Mutations in a nanobody against 4a-hydroxytetrahydrobiopterin dehydratase

Target, from Nitrobacteraceae: MAFEALFAKDLAKDLDKTPASLDELRTRVFYALQRHPLCRQVEFDIVSTPRTRRTNWTVSLHSVQPGALWTAHEIVADIQEAYELAAAA

Starting nanobody, numbered sequentially along the chain: EVQLVESGGGLVQAGESLRLSCAASGSTLSLGNMGWYRQPPGKQREGVAAIFFDETILYAESVKGRFAISKANAKNTVYLQMNSLRPEDTAVYYCKVKRRGQTYWGQGTQVTVSS

A model of the two together, with the target as the first chain:
């Protein structure tokens, strides 16, 4: 099996992300969290992560109830799978 | 379609270690949400450890310092290293992957820790 073909397929998948501005990401994360009752009080900051190949951004979560932590990370992960942080305009 | 196959379970004595593996096929495991859950005898399934898309790792309080989750991207495999096992860790262990809103579960692997 040519490992390079499998590797290229993974990289192409990551390159299909939609570029989004910082403000767009904040809005998407905010509303996604708001839809889950346990996550409505969660506060967050968007943080650049230039060293990861799967995402160039993450969140720093604040004010998270213990029961909500796992769910909040799942919500953010779904958005990270679809969107990348665009270069600063 | 993602398919998950767990392995590495078994019978061990308290204080010993086991390493569980979960191999994924059908899609790449450059996946955001990978985790291990367990169902002890007569109890409900509970979360054990997870790696999220940004590589943030969470552990259940009862396993912190003893268990370690990791992944090998080139092999589409996630691992659970379980050290200092206790009888209370006896359970069926399940691998879970979430991708693009879809949740996939493995069939489970039995871990039994005798005193």
């Amino acid at each position: 099996m040519a490992f390079e073909a499998l590797f290229a397929k993974d990289l192409a998948k990551d390159l299909d992300k939609t570029p989004a501005s910082l403000d767009e990401l904040r809005t998407r994360v905010f509303y996604a969290l708001q839809r889950h009752p346990l996550c409505r009080q969660v506060e967050f900051d968007i943080v650049s992560t230039p060293r990861t190949r799967r995402t160039n951004w993450t969140v720093s979560l604040h004010s998270v109830q213990p029961g909500a932590l796992w769910t909040a990370h799942e919500i953010v992960a779904d958005i990270q799978e679809a969107y990348e942080l665009a270069a600063a305009a | 379609e993602v398919q998950l196959v767990e392995s590495g379970g078994g019978l061990v004595q308290a204080g010993e270690s086991l390493r569980l593996s979960c191999a994924a096929s059908g899609s790449t495991l450059s996946l955001g949400n990978m985790g291990w859950y367990r169902q002890p005898p007569g109890k409900q399934r509970e979360g054990v450890a997870a790696i999220f898309f940004d590589e943030t790792i969470l552990y259940a309080e009862s396993v912190k310092g003893r268990f370690a989750i990791s992944k090998a991207n080139a092999k589409n495999t996630v691992y659970l290293q379980m050290n200092s096992l206790r009888p209370e860790d006896t359970a069926v262990y399940y691998c879970k992957v979430k991708r693009r809103g879809q949740t996939y579960w493995g069939q489970g692997t039995q871990v039994t820790v005798s005193s």

All structures and outcomes here are computed predictions, and none comes from an assay.

1. The first variant carries Leu31→Trp in the binder's CDR1, where leucine only grazes the target's Arg54. Predicted binding is essentially unchanged, and leucine stays. Tryptophan lies against the target's Asp10, Asp14 and Arg54, with a backbone hydrogen bond to the last, but the added contact brings no evident benefit.

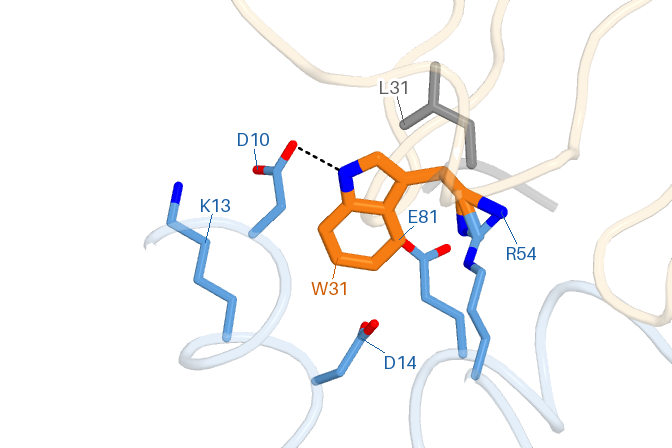
Leu31→Trp near Asp10, Asp14 and Arg54, with the old side chain in gray, the new one in orange and target residues in blue. Each close-up shows one of several predicted models, with close polar atoms joined by dashes; a bond that most other predictions lack is treated as absent in the text.

2. Ser27→Thr alters a CDR1 residue with no lasting target contact. The predicted effect is neutral, and the mutation is dropped. Threonine just brushes the target's Asp10, probably too peripheral a contact to matter.

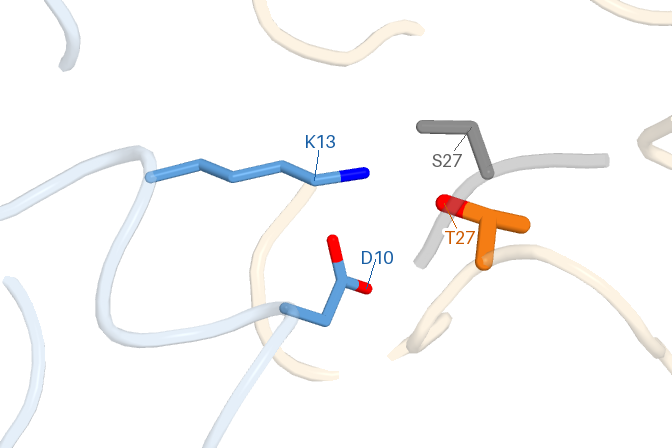
Ser27→Thr with the target's Asp10 and Lys13.

3. Lys98→Thr and Arg99→Tyr replace CDR3 residues that form salt bridges with the target's Asp78 and Glu81, respectively. The pair performs about like the starting design in silico and is not kept. Both bridges disappear, but Thr98 hydrogen-bonds to the target's Glu81 and the binder's Asn33 to Asp78. These bonds may compensate, since Tyr99 hardly reaches the target.

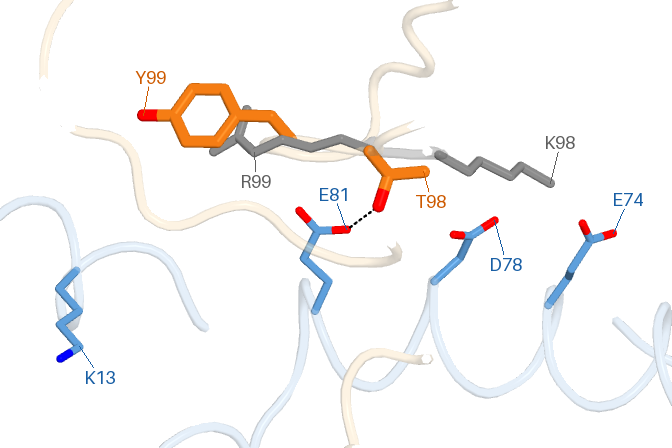
Lys98→Thr and Arg99→Tyr with the target's Glu74, Asp78 and Glu81.

4. Phe52→Tyr adds a hydroxyl to a CDR2 ring that rests on His73 and Glu74 in a target helix. Binding is predicted to stay about the same, so phenylalanine remains. Tyrosine keeps those contacts, reaches the target's Ala77 and hydrogen-bonds to the backbone of its Trp70. The new bond may only repay the cost of taking the hydroxyl out of water.

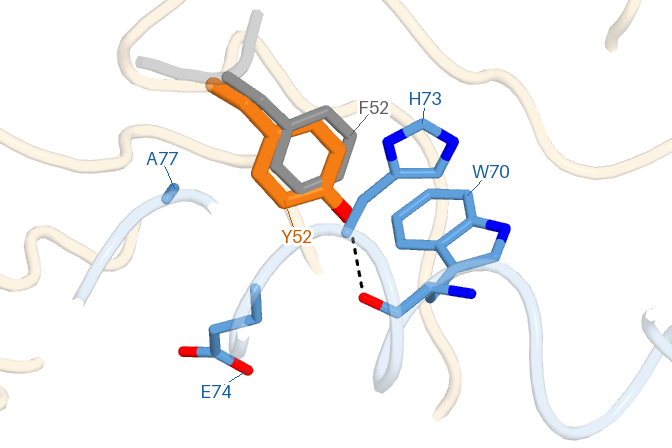
Phe52→Tyr with the target's Trp70, His73, Glu74 and Ala77.

5. Leu31→Tyr returns to the leucine at the edge of the target's Arg54. There is no appreciable predicted change, and the starting design stands. Tyrosine settles against the target's Leu11 and Asp14, again suggesting that extra contact here is worth little.

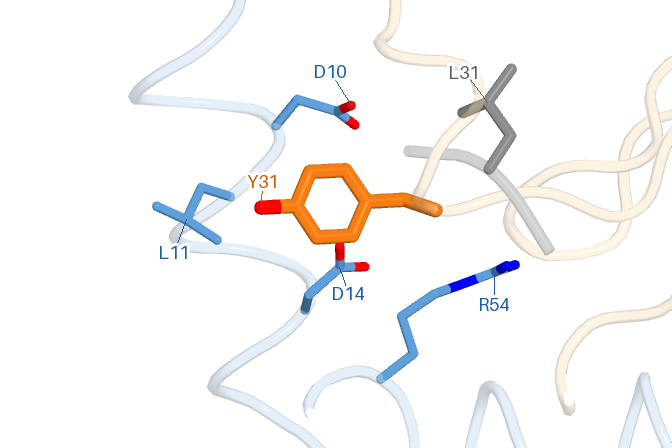
Leu31→Tyr near the target's Leu11, Asp14 and Arg54, with the old binder laid onto the new pose.

6. Ala50→Gln lengthens a small CDR2 side chain that sits against the target's Trp70. The predicted effect is positive, and this variant becomes the best design so far. Glutamine keeps that packing and hydrogen-bonds to the target's Trp70 and Glu74, while the binder's Asn33 also gains a bond to Glu74. An amide can both donate and accept hydrogen bonds, which plausibly suits a site with an indole beside a carboxylate.

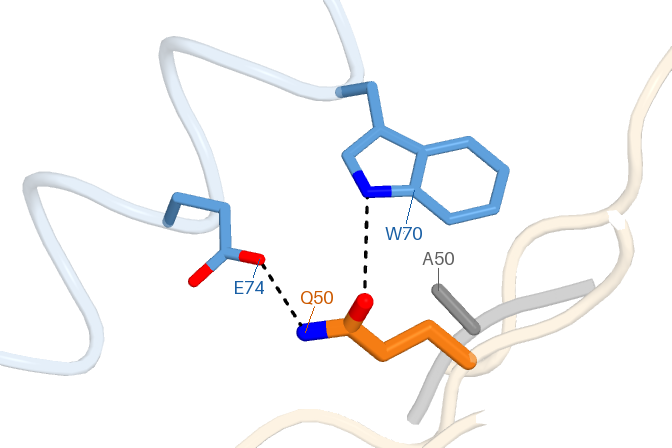
Ala50→Gln with the target's Trp70 and Glu74.

7. Ser27→Ala is combined with Asp54→Leu in CDR2. The serine has no stable partner, whereas the aspartate hydrogen-bonds to the target's Thr58 and Gln80. The combination is predicted to weaken binding and is discarded. Leu54 instead touches the target's Thr55, Ala27 skims its Leu6 and Asp10, and the binder's Gln50 and Asn33 each lose a hydrogen bond. Removing the aspartate's polar contacts is the likelier cause, though neither mutation is tested alone.

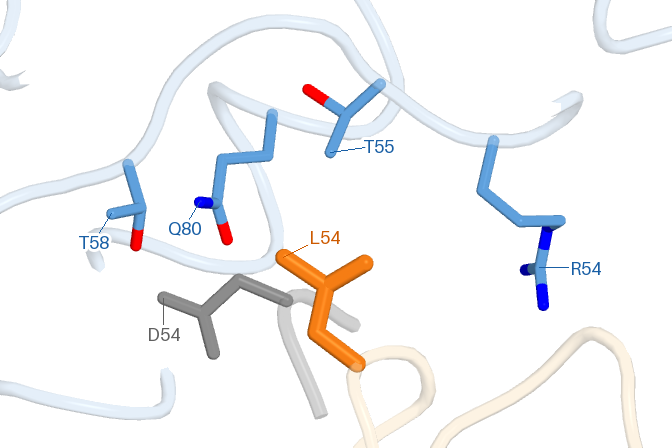
Asp54→Leu with the target's Thr55, Thr58 and Gln80.

8. Asn33→Ile replaces the CDR1 amide that hydrogen-bonds to the target's Glu74. The variant underperforms the best design so far in silico, so asparagine stays. Isoleucine leans on the target's Ala77, while the binder's Gln50 loses its hydrogen bond to the target's Trp70 and Phe52 loses its packing there. A bulky hydrophobic group may fit poorly beside the acidic helix and unsettle its neighbors.

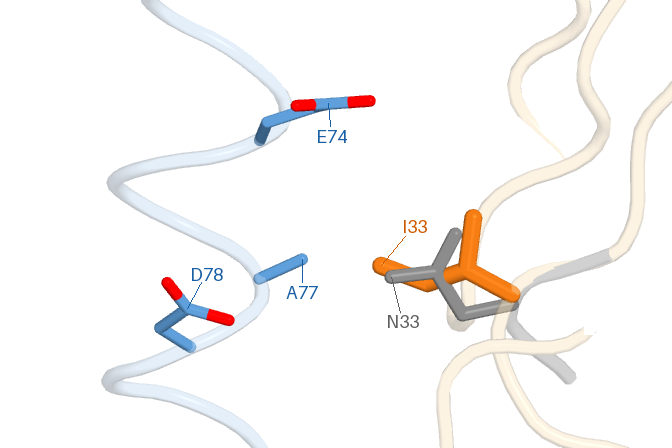
Asn33→Ile with the target's Glu74, Ala77 and Asp78.

9. Lys98→Arg keeps the charge of a residue that lies against the target's Asp78 and forms a salt bridge with it. This mutation is predicted to strengthen binding and joins Gln50 in the best design so far. Arginine preserves the bridge and also rests against the target's Glu74. Its broad guanidinium group is probably better at spanning these acids, which sit one helical turn apart.

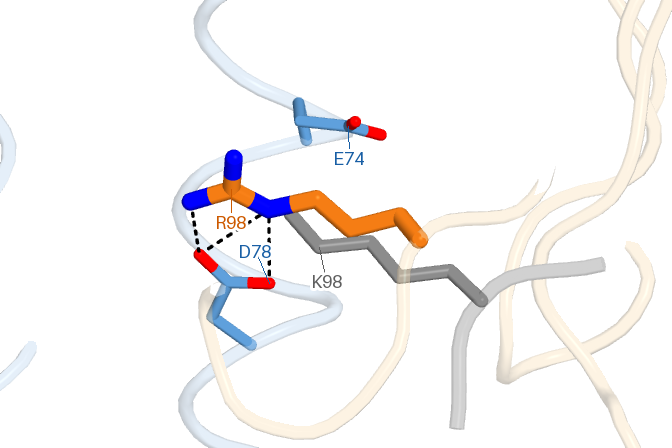
Lys98→Arg with the target's Glu74 and Asp78.

10. Leu31→Ile comes with Leu58→Pro. The binder's Leu31 has only slight contact with the target's Arg54, while Leu58, in CDR2, covers the target's Leu69, Trp70 and His73. The predicted effect is strongly negative, and neither is kept. Isoleucine behaves much as leucine did, but proline retains only the Trp70 contact. Lost hydrophobic packing, perhaps with backbone distortion from proline, is the probable cause, although the two mutations are not separated.

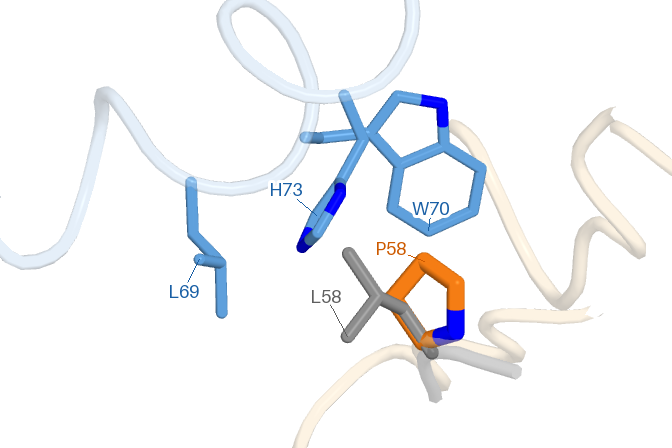
Leu58→Pro with the target's Leu69, Trp70 and His73.

11. Gly32→Ser adds a side chain at a CDR1 position in faint contact with the target's Arg54. In silico the variant is level with the best design so far, which keeps glycine. Serine finds no regular partner. Elsewhere, the binder's Tyr37 gains a hydrogen bond to the target's Glu74 as Arg98 loses its packing there, shifts that may cancel.

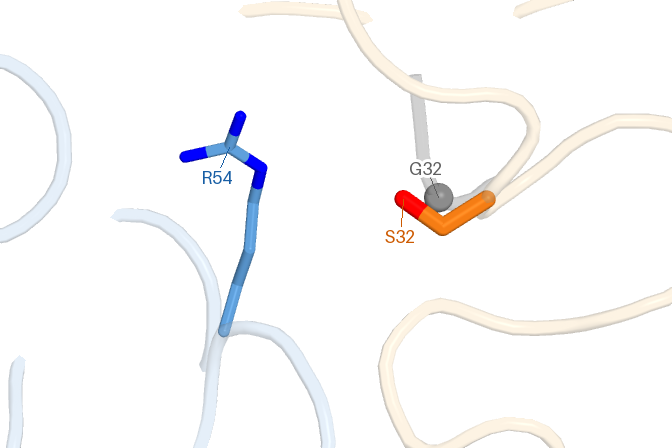
Gly32→Ser with the target's Arg54.

12. Phe53→Leu is paired with the reversion Arg98→Lys. The CDR2 phenylalanine nestles among the target's loop residues Lys17, Arg54 and Thr55 and helix residues Ala77, Gln80 and Glu81, while the arginine engages its Glu74 and Asp78. Binding is predicted to weaken, and both are set aside. Leucine no longer reaches Lys17, Thr55 or Ala77, and lysine keeps only the Asp78 bridge. The reversion undoes an earlier gain, so the leucine's share of the loss is uncertain.

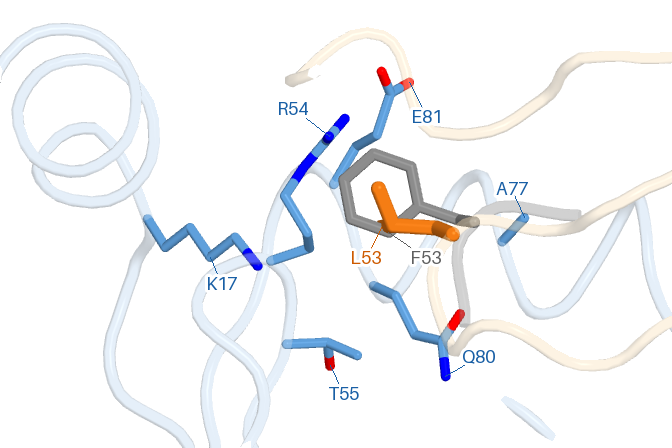
Phe53→Leu with the target's Lys17, Arg54, Thr55, Ala77, Gln80 and Glu81.

13. Leu31→Glu puts a negative charge where leucine skirts the target's Arg54. The predicted effect is negative, and leucine is retained. Glutamate makes only glancing contact with the target's Arg54 and Glu81 and forms no salt bridge. Repulsion from nearby target acids could explain why it fares worse than the uncharged aromatics.

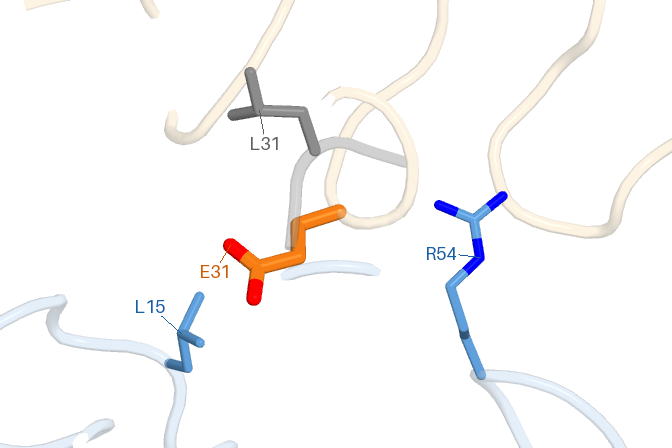
Leu31→Glu with the target's Leu15 and Arg54.

14. Asp54→Tyr and Arg98→Glu remove the binder's hydrogen bonds to the target's Thr58 and Gln80 and its salt bridge to Asp78. The variant underperforms by a wide margin in silico and is abandoned. The complex cannot be modelled reliably, so its contacts are unknown. Glutamate would presumably be repelled by the target's Glu74 and Asp78, and tyrosine may be too large for the aspartate's site; either could be responsible.

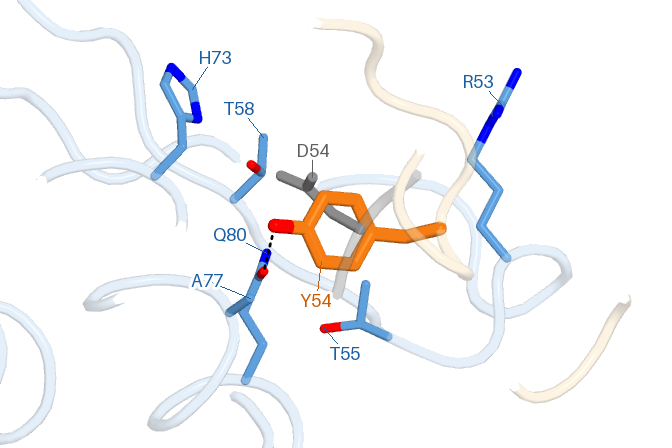
Asp54→Tyr with the target's Thr55, Thr58 and Gln80.

15. Ser30→Arg and Asn33→Thr change CDR1 residues that hydrogen-bond to the target's Arg54 and Glu74, respectively. Together they are predicted to strengthen binding, and both enter the best design so far. Arg30 lies along the target's Lys13, Thr33 lightly touches its Ala77, and both former bonds vanish, as does the one from the binder's Asp54 to the target's Gln80. These contacts do not explain the gain, and neither mutation can be credited alone. The Asn33 bond is evidently dispensable here, which suggests that isoleucine's drawback was its bulk or hydrophobicity.

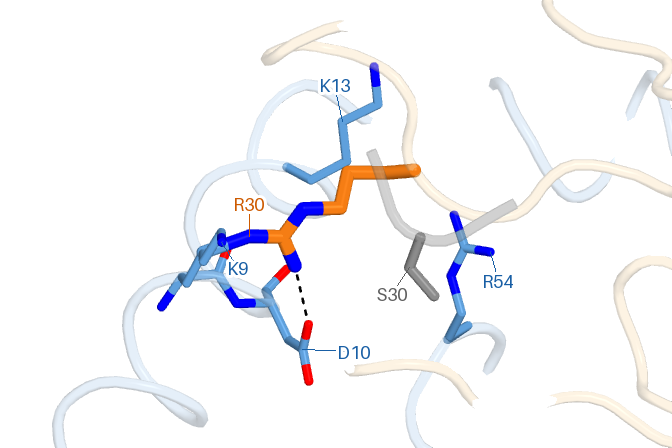
Ser30→Arg with the target's Asp10, Lys13 and Arg54.

16. Leu31→Phe alters a residue that now hydrogen-bonds through its backbone to the target's Arg54. The predicted effect is negligible, and leucine stays. Phenylalanine makes the same bond, which needs no particular side chain, and adds no contact.

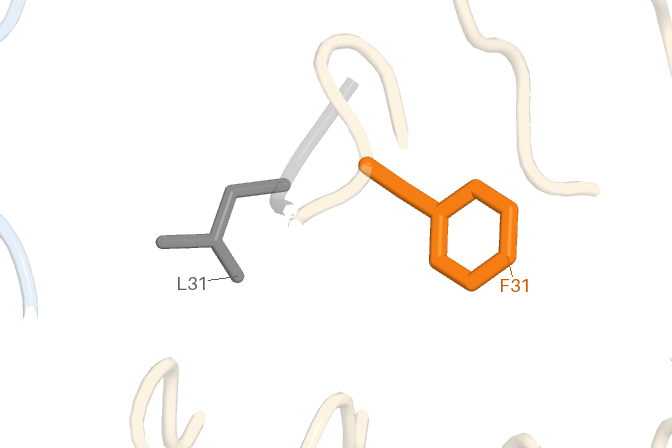
Leu31→Phe, with the old binder laid onto the new pose and no target residue close enough to be drawn.

17. Gly32→Ser and Phe53→Leu are now combined, changing the glycine beside the target's Arg54 and the ring lodged between its loops and helix. Predicted binding weakens sharply, and the pair is not adopted. Serine has no persistent contact, leucine again misses the target's Lys17, Thr55 and Ala77, and the binder's Asp54 and Arg98 lose some packing. Since Gly32→Ser alone was neutral in an earlier design, the likely cause is that leucine underfills the ring's site.

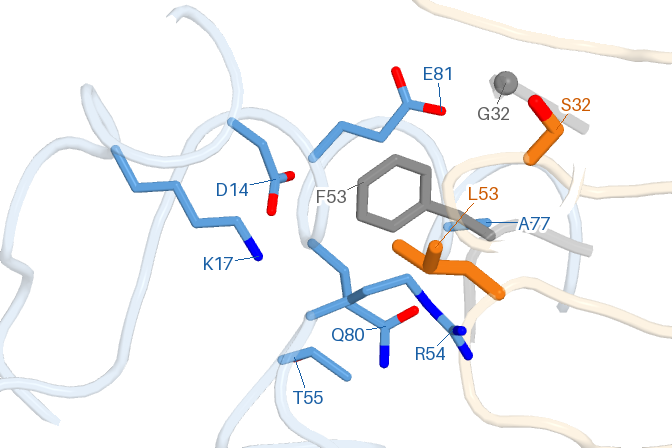
Gly32→Ser and Phe53→Leu with the target's Lys17, Arg54, Thr55, Ala77, Gln80 and Glu81.

18. Tyr59→Gln changes a CDR2 residue on the fringe of the target's Trp70, and Arg100→Lys a CDR3 residue whose backbone hydrogen-bonds to the target's Glu81. The variant performs on a par with the best design so far in silico and is not carried forward. Gln59 remains marginal, while Lys100 keeps the backbone bond and adds a salt bridge to the target's Asp16. That bridge may be too exposed to water to contribute much.

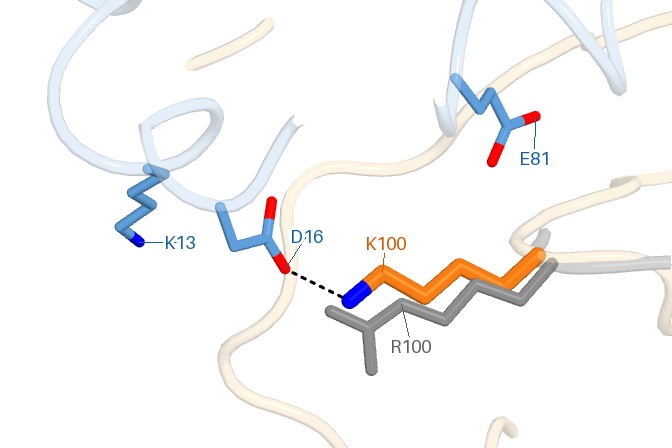
Arg100→Lys with the target's Lys13, Asp16 and Glu81.

The best design overall is variant 15, which carries Ser30→Arg, Asn33→Thr, Ala50→Gln and Lys98→Arg. It is predicted to bind far more strongly than the starting nanobody, with a confidently modelled interface.

Final sequence: EVQLVESGGGLVQAGESLRLSCAASGSTLRLGTMGWYRQPPGKQREGVAQIFFDETILYAESVKGRFAISKANAKNTVYLQMNSLRPEDTAVYYCKVRRRGQTYWGQGTQVTVSS

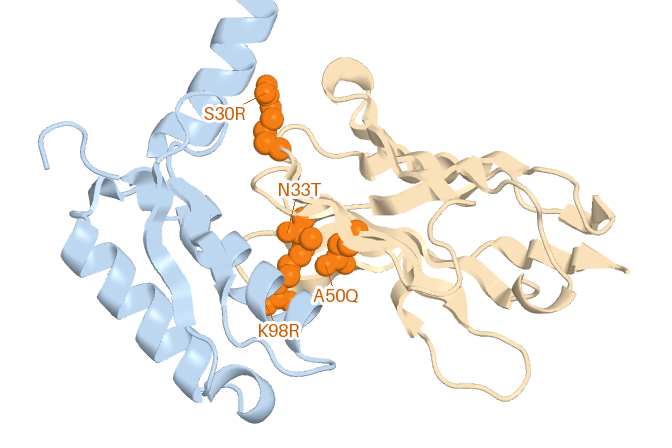
The whole final complex, with the target in pale blue, the binder in pale orange and side chains that differ from the start as orange spheres.

The predictions favor a binder that covers the target helix from Leu69 to Glu81 with both hydrophobic and basic side chains. The binder's Tyr37, Gln50, Phe52 and Leu58 gather around the target's Trp70, with the last two also covering His73. Glutamine is preferred to alanine at position 50, although its hydrogen bonds do not persist in the final model, and position 52 accepts either phenylalanine or tyrosine. Position 53 appears to need a large ring between the helix and the target's loops, and position 54 a small polar group that can hydrogen-bond to the target's Thr58.

Opposite the target's Glu74 and Asp78, the final design places Lys96 and Arg98, and arginine is favored over lysine at 98. Arg30 and Thr33 are favored as a pair. The binder's positions 31 and 100 contribute backbone hydrogen bonds and tolerate some side-chain variation, but added contacts there bring no predicted gain.

The predictions argue against glutamate at binder position 31 and isoleucine at 33. With less certainty, because they appear only alongside other mutations, they also disfavor leucine at 53, leucine or tyrosine at 54, proline at 58 and glutamate at 98.